# Shaping a nanobody interface against Hsp15

The target is heat shock protein Hsp15 from Parvularculaceae: MTHLPLAARVAPAPPPATQRIDKWLWCARIFRTRTLATKIVAEGSMRLTRGGDTMRVDKPSCLVRPGDRIAFLVGGRLRVLEVRACGLRRGPAREAALLYVDRSPQPASPLNSGKEAPCSRS

The starting binder is a 122-residue nanobody: EVQLQASGGGLVQAGGSLRLSCAASGSNLDIIIMAWYRQSPGKERELVAKSRGKKKYPADSVKGRFTISNDAAKNTVDLQMNSLKPEDTAVYYCNALQLLDVDGQYRVEPVWGQGTQVTVSS

Structure prediction before any mutation:
């Protein structure tokens, strides 16, 4: 005999296989608003790596899928996120963190720490 | 590997104009940001303008007088300097932030050009 709640008896819809990058970034809580995510993608400074090939991303409608790696600069830091799942919604932070693996370098490694910023000349 | 070649400096009278040009060369280039910095004697190096994708960010001190432009296909960035003042006298440096993929580890590496002198006489 089972006493599962009704909600548990209805299998949740599977997450989508692909998702617009702007929505994904918002669902993953990388950007606070969807409008900001759309704007940042449109700037054309993001890169997407899939199957060893890296491409420029400048369309917010570009689709991402599990296994993709997204690289971009924000606040002077390089962020590198490997997509693990598409988001059904923008949920709380613990749920959002499950959508990706953070592969960003150490806290803004001093931009290749063995290479100090050039002195005042060259 | 990656090298930046800057040109266009020189001596000019106050009120005049100069155009600086910078070209990146090397194999497997993936430049996210190109920028111009300058350094006057006794002062710290300061950002003059940067180009990130389609967006241009002139520093407040030169807004309205200097215009940065780029050609992403050629990996070049130019700085058009109008209404020059003696205070603009400095060594100008081109800078690029290159995205590197080393065995799936992304890094951002700064590359600096040799400076070009700009001297504005009164």
């Amino acid at each position: 005999m089972t006493h599962l709640p009704l909600a548990a008896r209805v299998a949740p819809a599977p997450p989508p296989a692909t998702q617009r990058i702007d929505k994904w970034l918002w669902c993953a809580r990388i950007f606070r608003t969807r409008t900001l995510a759309t704007k940042i993608v449109a700037e054309g400074s993001m890169r997407l790596t899939r199957g060893g090939d890296t491409m420029r991303v400048d369309k917010p409608s570009c689709l991402v899928r599990p296994g993709d790696r997204i690289a971009f600069l924000v606040g002077g830091r390089l962020r590198v996120l490997e997509v693990r799942a598409c988001g059904l919604r923008r949920g709380p932070a613990r749920e959002a963190a499950l959508l990706y693996v953070d592969r960003s370098p150490q806290p803004a490694s001093p931009l290749n720490s063995g290479k100090e910023a050039p002195c005042s000349r060259s | 590997e990656v090298q930046l070649q800057a040109s266009g400096g020189g001596l000019v009278q106050a009120g005049g104009s100069l155009r600086l040009s910078c070209a990146a060369s090397g194999s497997n280039l993936d430049i996210i940001i190109m920028a111009w910095y300058r350094q006057s004697p006794g002062k710290e190096r300061e950002l003059v303008a940067k180009s990130r994708g389609k967006k241009k960010y002139p520093a407040d001190s030169v807004k309205g007088r200097f215009t940065i432009s780029n050609d992403a296909a050629k990996n070049t960035v130019d700085l058009q300097m109008n209404s020059l003042k003696p205070e603009d006298t400095a060594v100008y440096y081109c800078n690029a932030l290159q995205l590197l993929d080393v065995d799936g580890q992304y890094r951002v590496e700064p590359v600096w050009g040799q400076g070009t002198q700009v001297t504005v006489s009164s």

The site combines the target's hydrophobic strand residues Ala71, Leu73, Leu78 and Val80 with charged neighbours, including Arg47 and helical Glu43. All three nanobody binding loops, CDR1 to CDR3, contact the target.

Every structure and binding outcome here is predicted by computation, not measured. Numbering is sequential along each chain rather than by an antibody scheme, and residues are the binder's unless assigned to the target. Each variant is built on and compared with the current lead, initially the starting binder.

## Variant 1

The replacements are isoleucine 33 to leucine, lysine 54 to tryptophan and leucine 99 to alanine. Ile33 (CDR1) touches target Leu73, Lys54 (CDR2) bonds to the target's Glu43 backbone and pairs with its Asp58, and Leu99 (CDR3) rests on its Arg47 and Leu78.

Predicted binding is greatly reduced, and no reliable pose emerges. Losing a salt bridge and hydrophobic bulk together may be responsible.

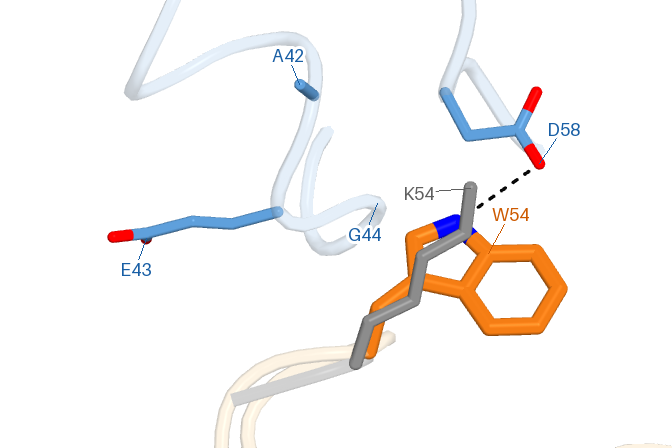
Lysine 54 to tryptophan near target Glu43 and Asp58, with the old side chain gray, the new one orange and target residues blue. The close-ups each come from a single predicted structure, whose polar contacts are dashed; the description keeps to bonds found in a majority of the models.

## Variant 2

This variant changes aspartate 30 to tyrosine, glycine 53 to asparagine and tyrosine 57 to serine. Asp30 (CDR1) forms a salt bridge with target Arg47, while Gly53 and Tyr57 (CDR2) graze target Glu43.

It underperforms badly in silico, with no dependable placement. One possibility is that position 53 has little room for a side chain.

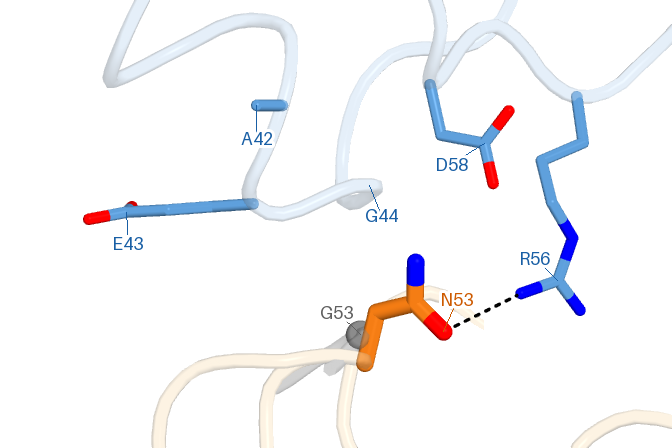
Glycine 53 to asparagine near target Glu43 and Gly44.

## Variant 3

The single replacement is isoleucine 33 to valine, shortening a side chain that lies against target Leu73.

The variant is more likely to bind, by the model, and becomes the current lead. Val33 only brushes that leucine, but the pose shifts and framework Arg45 meets target Gly114, Lys115 and Ala117. The smaller residue may let the nanobody settle more comfortably.

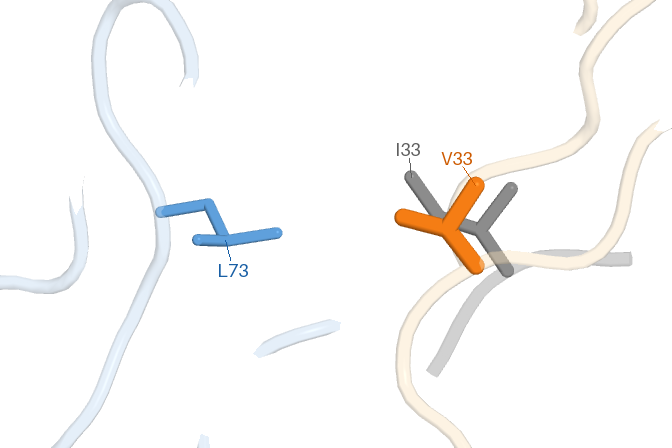
Isoleucine 33 to valine beside target Leu73.

## Variant 4

Next come isoleucine 32 to threonine, arginine 52 to aspartate and glycine 53 to serine. Ile32 (CDR1) contacts target Leu73. Arg52 (CDR2) pairs with target Glu43 and lies on its Ser45, and Gly53 skims the same stretch.

Predicted binding falls sharply, leaving the pose uncertain. Aspartate may repel the target glutamate, and threonine offers less hydrophobic surface.

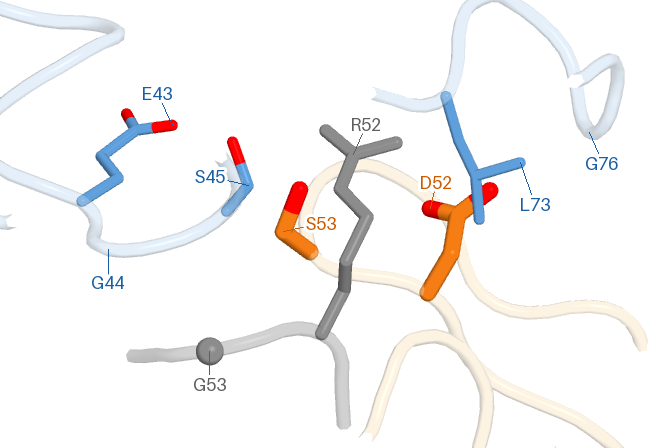
Arginine 52 to aspartate and glycine 53 to serine near target Glu43, Gly44 and Ser45.

## Variant 5

Isoleucine 32 to alanine trims the side chain on target Leu73. Tyrosine 106 to phenylalanine alters a CDR3 residue that hydrogen-bonds to target Thr49 and covers its Arg69, Ala71 and Val80.

By the model, binding is far less likely. Ala32 hardly reaches the target, while Phe106 keeps the alanine and valine contacts but loses the hydrogen bond. Either loss could matter.

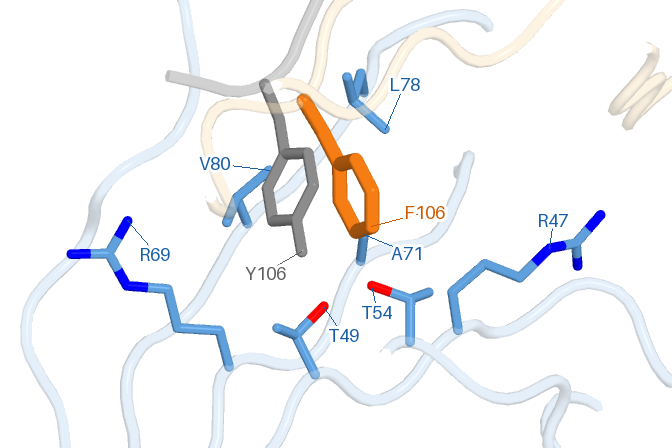
Tyrosine 106 to phenylalanine among target Thr49, Arg69, Ala71 and Val80.

## Variant 6

The replacements are aspartate 30 to glutamine, isoleucine 32 to serine and leucine 97 to asparagine. Asp30 pairs with target Arg47, while Ile32 and, faintly, Leu97 (CDR3) touch target Leu73.

Predicted binding is much reduced, without a credible pose. Two polar side chains probably make poor partners for the target leucine.

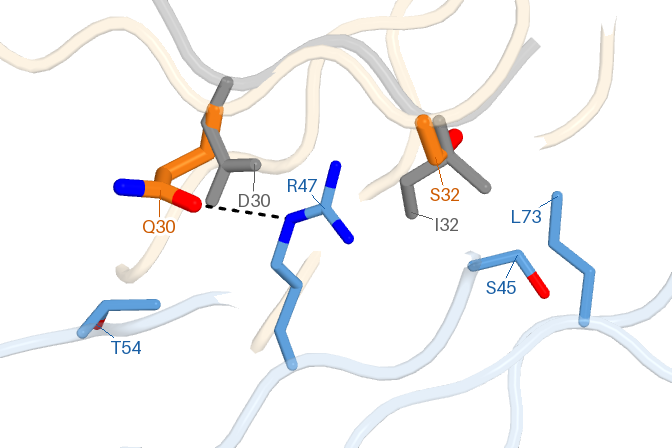
Aspartate 30 to glutamine and isoleucine 32 to serine near target Arg47 and Leu73.

## Variant 7

Leucine 97 to methionine changes a marginal contact with target Leu73. Tyrosine 106 to arginine replaces the ring lying over target Arg69, Ala71 and Val80.

The variant strongly underperforms in silico and has no trustworthy pose. A positive charge is plausibly unwelcome on a hydrophobic patch bordered by arginine.

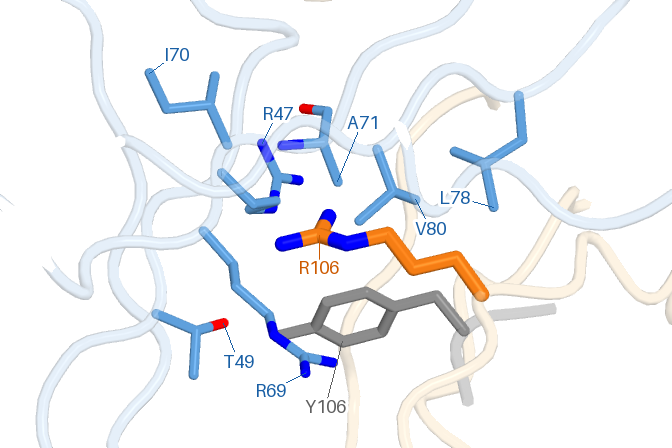
Tyrosine 106 to arginine, laid onto the earlier design's pose, near target Arg69, Ala71 and Val80.

## Variant 8

This variant combines aspartate 30 to arginine, arginine 52 to isoleucine and proline 58 to tyrosine. Asp30 and Arg52 form salt bridges with target Arg47 and Glu43 respectively, while Pro58 (CDR2) has no lasting contact.

Predicted binding drops steeply. In a shifted pose, Arg30 has no steady partner, and Ile52 and Tyr58 only graze the target. New contacts elsewhere apparently fail to offset the two lost charge pairs.

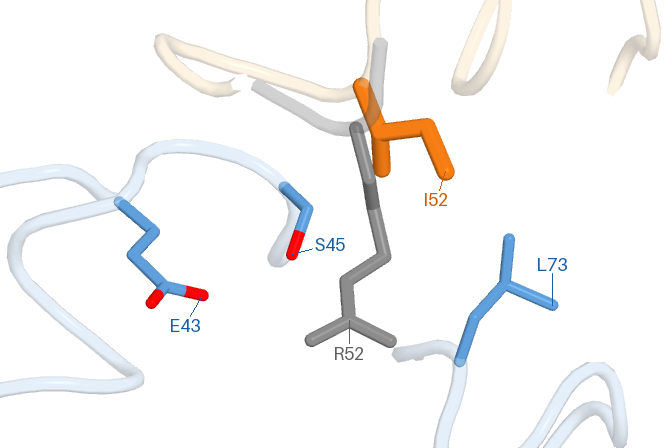
Arginine 52 to isoleucine near target Glu43 and Ser45.

## Variant 9

The changes are aspartate 30 to glutamate, isoleucine 32 to glycine and leucine 97 to valine. Asp30 pairs with target Arg47, Ile32 lies on target Leu73, and Leu97 brushes it.

The model finds binding much less likely and settles on no clear pose. Glutamate preserves the charge, so stripping the side chain from position 32 is a reasonable suspect.

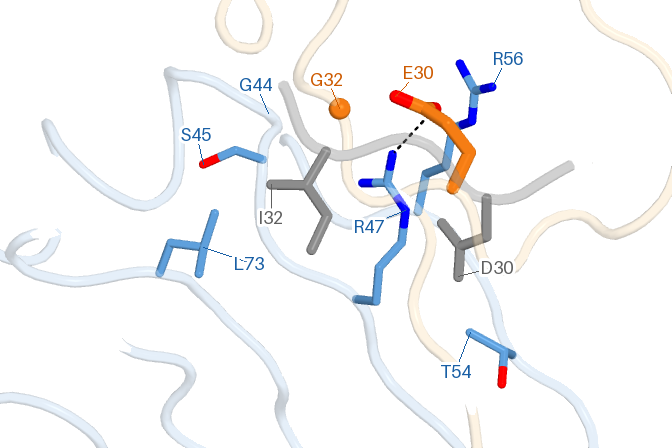
Aspartate 30 to glutamate and isoleucine 32 to glycine near target Arg47 and Leu73.

## Variant 10

Isoleucine 32 to leucine and leucine 99 to isoleucine alter only side-chain branching. Ile32 meets target Leu73, and Leu99 meets target Arg47 and Leu78.

Predicted binding is reduced. Leu32 keeps its contact and adds target Arg47, but Ile99 barely reaches its partners, and Arg45 loses its contacts. Branching nearer the backbone may fit position 99 poorly.

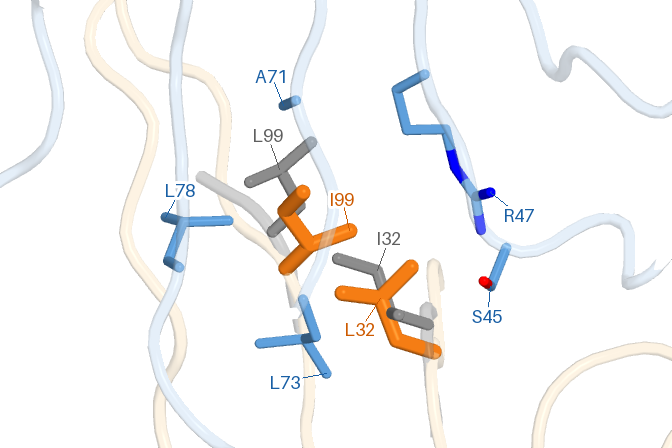
Isoleucine 32 to leucine and leucine 99 to isoleucine among target Arg47, Leu73 and Leu78.

## Variant 11

Three CDR1 replacements come together: leucine 29 to aspartate, aspartate 30 to glycine and isoleucine 32 to leucine. Leu29 has no stable contact, Asp30 pairs with target Arg47, and Ile32 touches target Leu73.

The variant outperforms the current lead in silico and replaces it. The pose shifts, and Asp29 pairs with target Arg56 and makes a backbone hydrogen bond with its Arg47. Asn28 and framework Asn75 also bond to that Arg56, while Leu32 stays on target Leu73. These gains may outweigh the lost Asp30 and Arg45 contacts, though no single replacement can take the credit.

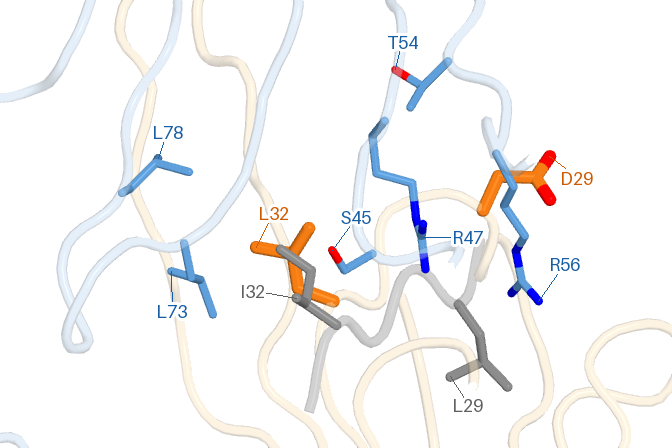
Isoleucine 32 to leucine and leucine 29 to aspartate near target Arg47, Arg56 and Leu73.

## Variant 12

In CDR3, arginine 107 to threonine accompanies valine 111 to phenylalanine. Arg107 grazes target Leu78, and Val111 has no regular partner.

Predicted binding is essentially unchanged, so the current lead stays. Both positions remain peripheral. The pose shifts and sheds bonds to target Arg56, and the contacts do not explain why this costs so little.

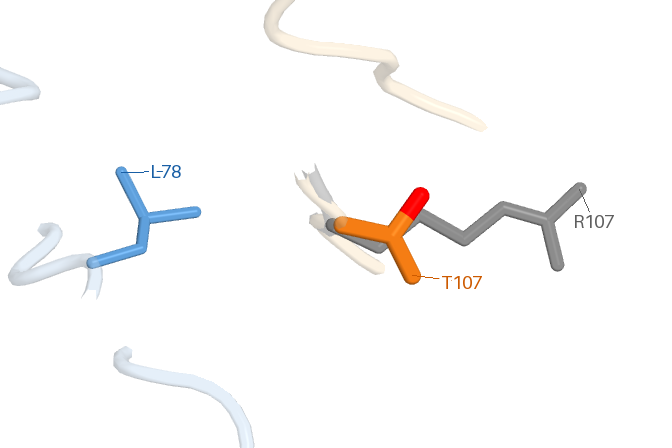
Arginine 107 to threonine beside target Leu78.

## Variant 13

The replacements are valine 33 to histidine, arginine 52 to leucine and glycine 53 to aspartate. Val33 brushes target Leu73, Arg52 rests on target Ser45, and Gly53 skims target residues 43 to 45.

Binding is far less likely, by the model. His33 and Leu52 both reach target Leu73 in a shifted pose, but Lys54 loses its backbone bond to target Glu43, and bonds to target Arg56 disappear. Asp53 may push CDR2 away from the glutamate.

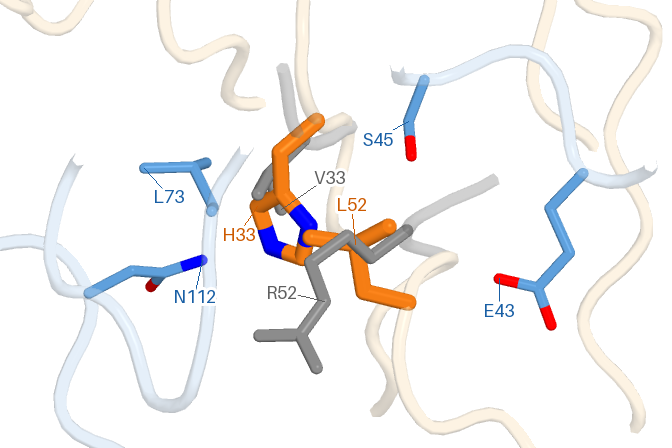
Arginine 52 to leucine and valine 33 to histidine near target Ser45, Leu73 and Asn112, with the old binder laid onto the new pose.

## Variant 14

Aspartate 29 to asparagine neutralizes a residue that bonds to target Arg47 and Arg56. Lysine 56 to leucine alters a CDR2 position with no consistent contact.

Predicted binding is improved, making this the current lead. Asn29 hydrogen-bonds to both arginines and adds packing and a backbone bond at target Thr54. Its amide can donate as well as accept hydrogen bonds, which may explain the gain. Leu56 finds no steady partner but could help indirectly.

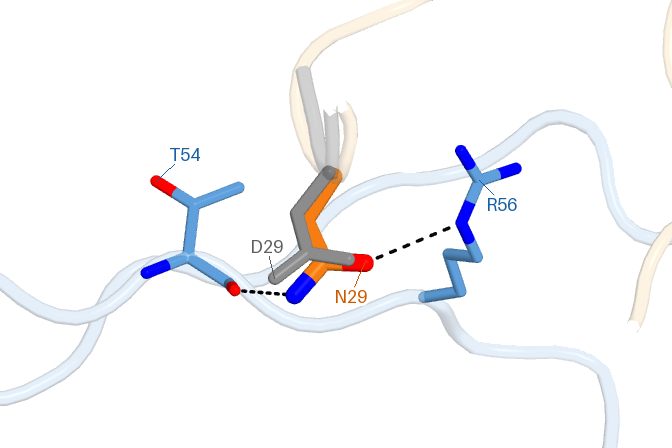
Aspartate 29 to asparagine beside target Thr54 and Arg56.

## Variant 15

This variant carries asparagine 28 to arginine, glycine 30 to proline and glycine 53 to histidine. Asn28 makes a backbone hydrogen bond with target Arg56, Gly30 grazes target Arg47 and Thr54, and Gly53 skims target residues 43 to 45.

It underperforms severely in silico, with its placement unresolved. Replacing both glycines may restrict the loops, and Arg28 brings like charges together.

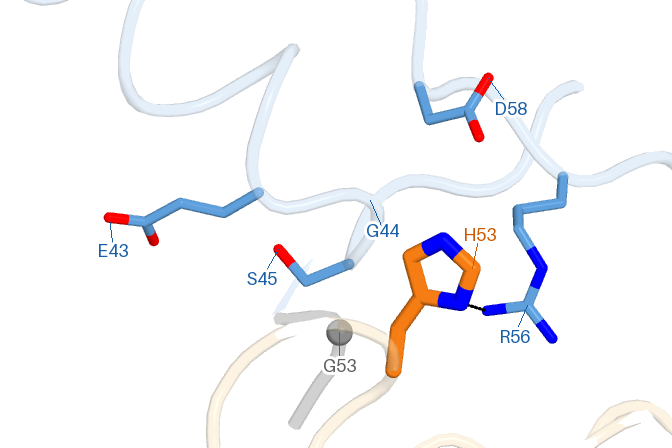
Glycine 53 to histidine near target Glu43, Gly44 and Ser45.

## Variant 16

Leucine 32 to aspartate changes the contact with target Leu73. Lysine 54 to valine alters a residue bonded to the target backbone at Ala42 and Glu43.

Predicted binding is greatly reduced, and no convincing pose appears. Burying a charge against leucine is probably costly, and valine lacks lysine's hydrogen-bonding tip.

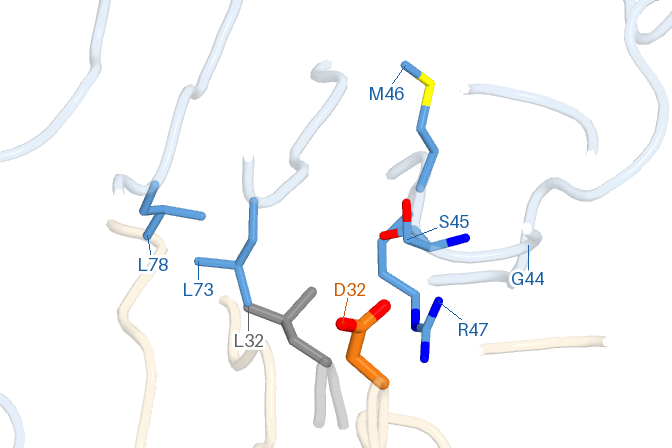
Leucine 32 to aspartate near target Arg47, Leu73 and Leu78.

## Variant 17

The replacements are arginine 52 to serine and lysine 54 to tyrosine. Arg52 lies across target Ser45 and Leu73, while Lys54 bonds to target Ala42 and Glu43.

The variant is much less likely to bind, by the model. The pose shifts and Ser52 hardly touches the target. Tyr54 keeps the backbone bond to target Glu43 and bonds to its Asp58, but loses its Ala42. Removing two long, positive side chains near acidic residues may outweigh the new contacts.

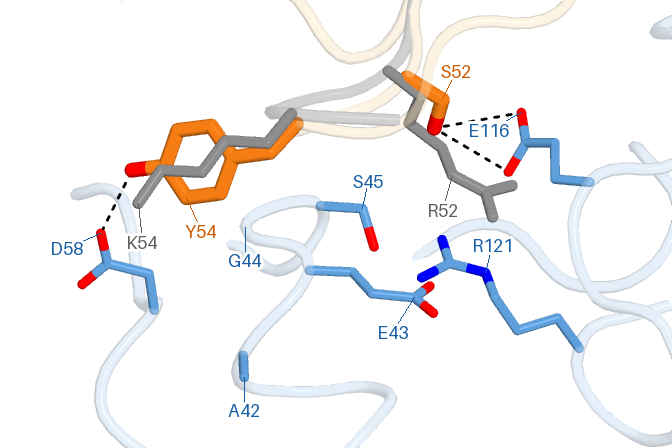
Lysine 54 to tyrosine and arginine 52 to serine near target Glu43, Ser45 and Asp58, with the old binder laid onto the new pose.

## The resulting design

Variant 14 is the best overall: EVQLQASGGGLVQAGGSLRLSCAASGSNNGILVMAWYRQSPGKERELVAKSRGKKLYPADSVKGRFTISNDAAKNTVDLQMNSLKPEDTAVYYCNALQLLDVDGQYRVEPVWGQGTQVTVSS

It carries Asn29, Gly30, Leu32, Val33 and Leu56. Its predicted binding is far better than the starting binder's, and its interface is confidently modelled.

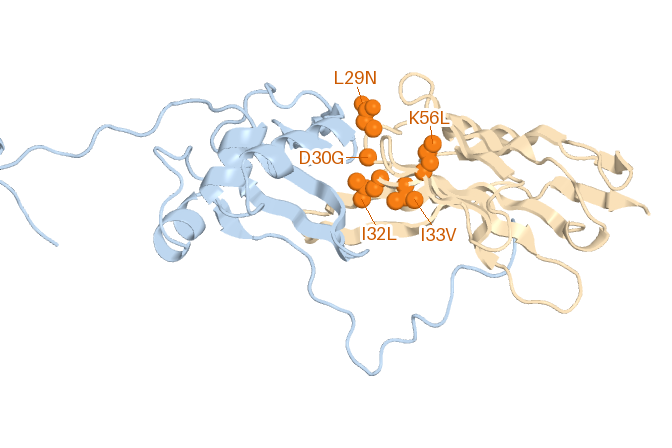
The whole final complex, with the target pale blue, the binder pale orange and side chains differing from the start as orange spheres.

## What this target wants

The predictions favor hydrophobic cover on the target's strands: leucine or isoleucine at 32 against target Leu73, a compact valine at 33, Leu99 on target Ala71 and Leu78, Val108 on that same leucine, and Tyr106 over target Arg69 and Val80. Framework Trp112 adds a contact with target Pro118.

At the polar edge, they favor asparagine at 29, followed by glycine, reaching target Arg47, Thr54 and Arg56. In CDR2, they favor long, positive Arg52 and Lys54 around Gly53, close to target residues 42 to 45, with Lys55 pairing with target Glu43.

The changes to avoid are small or polar residues at 32, any tested side chain at 53, and loss of Arg52, Lys54, Leu99 or Tyr106. Each was tried only alongside other replacements, so these warnings rest on recurring patterns rather than isolated effects.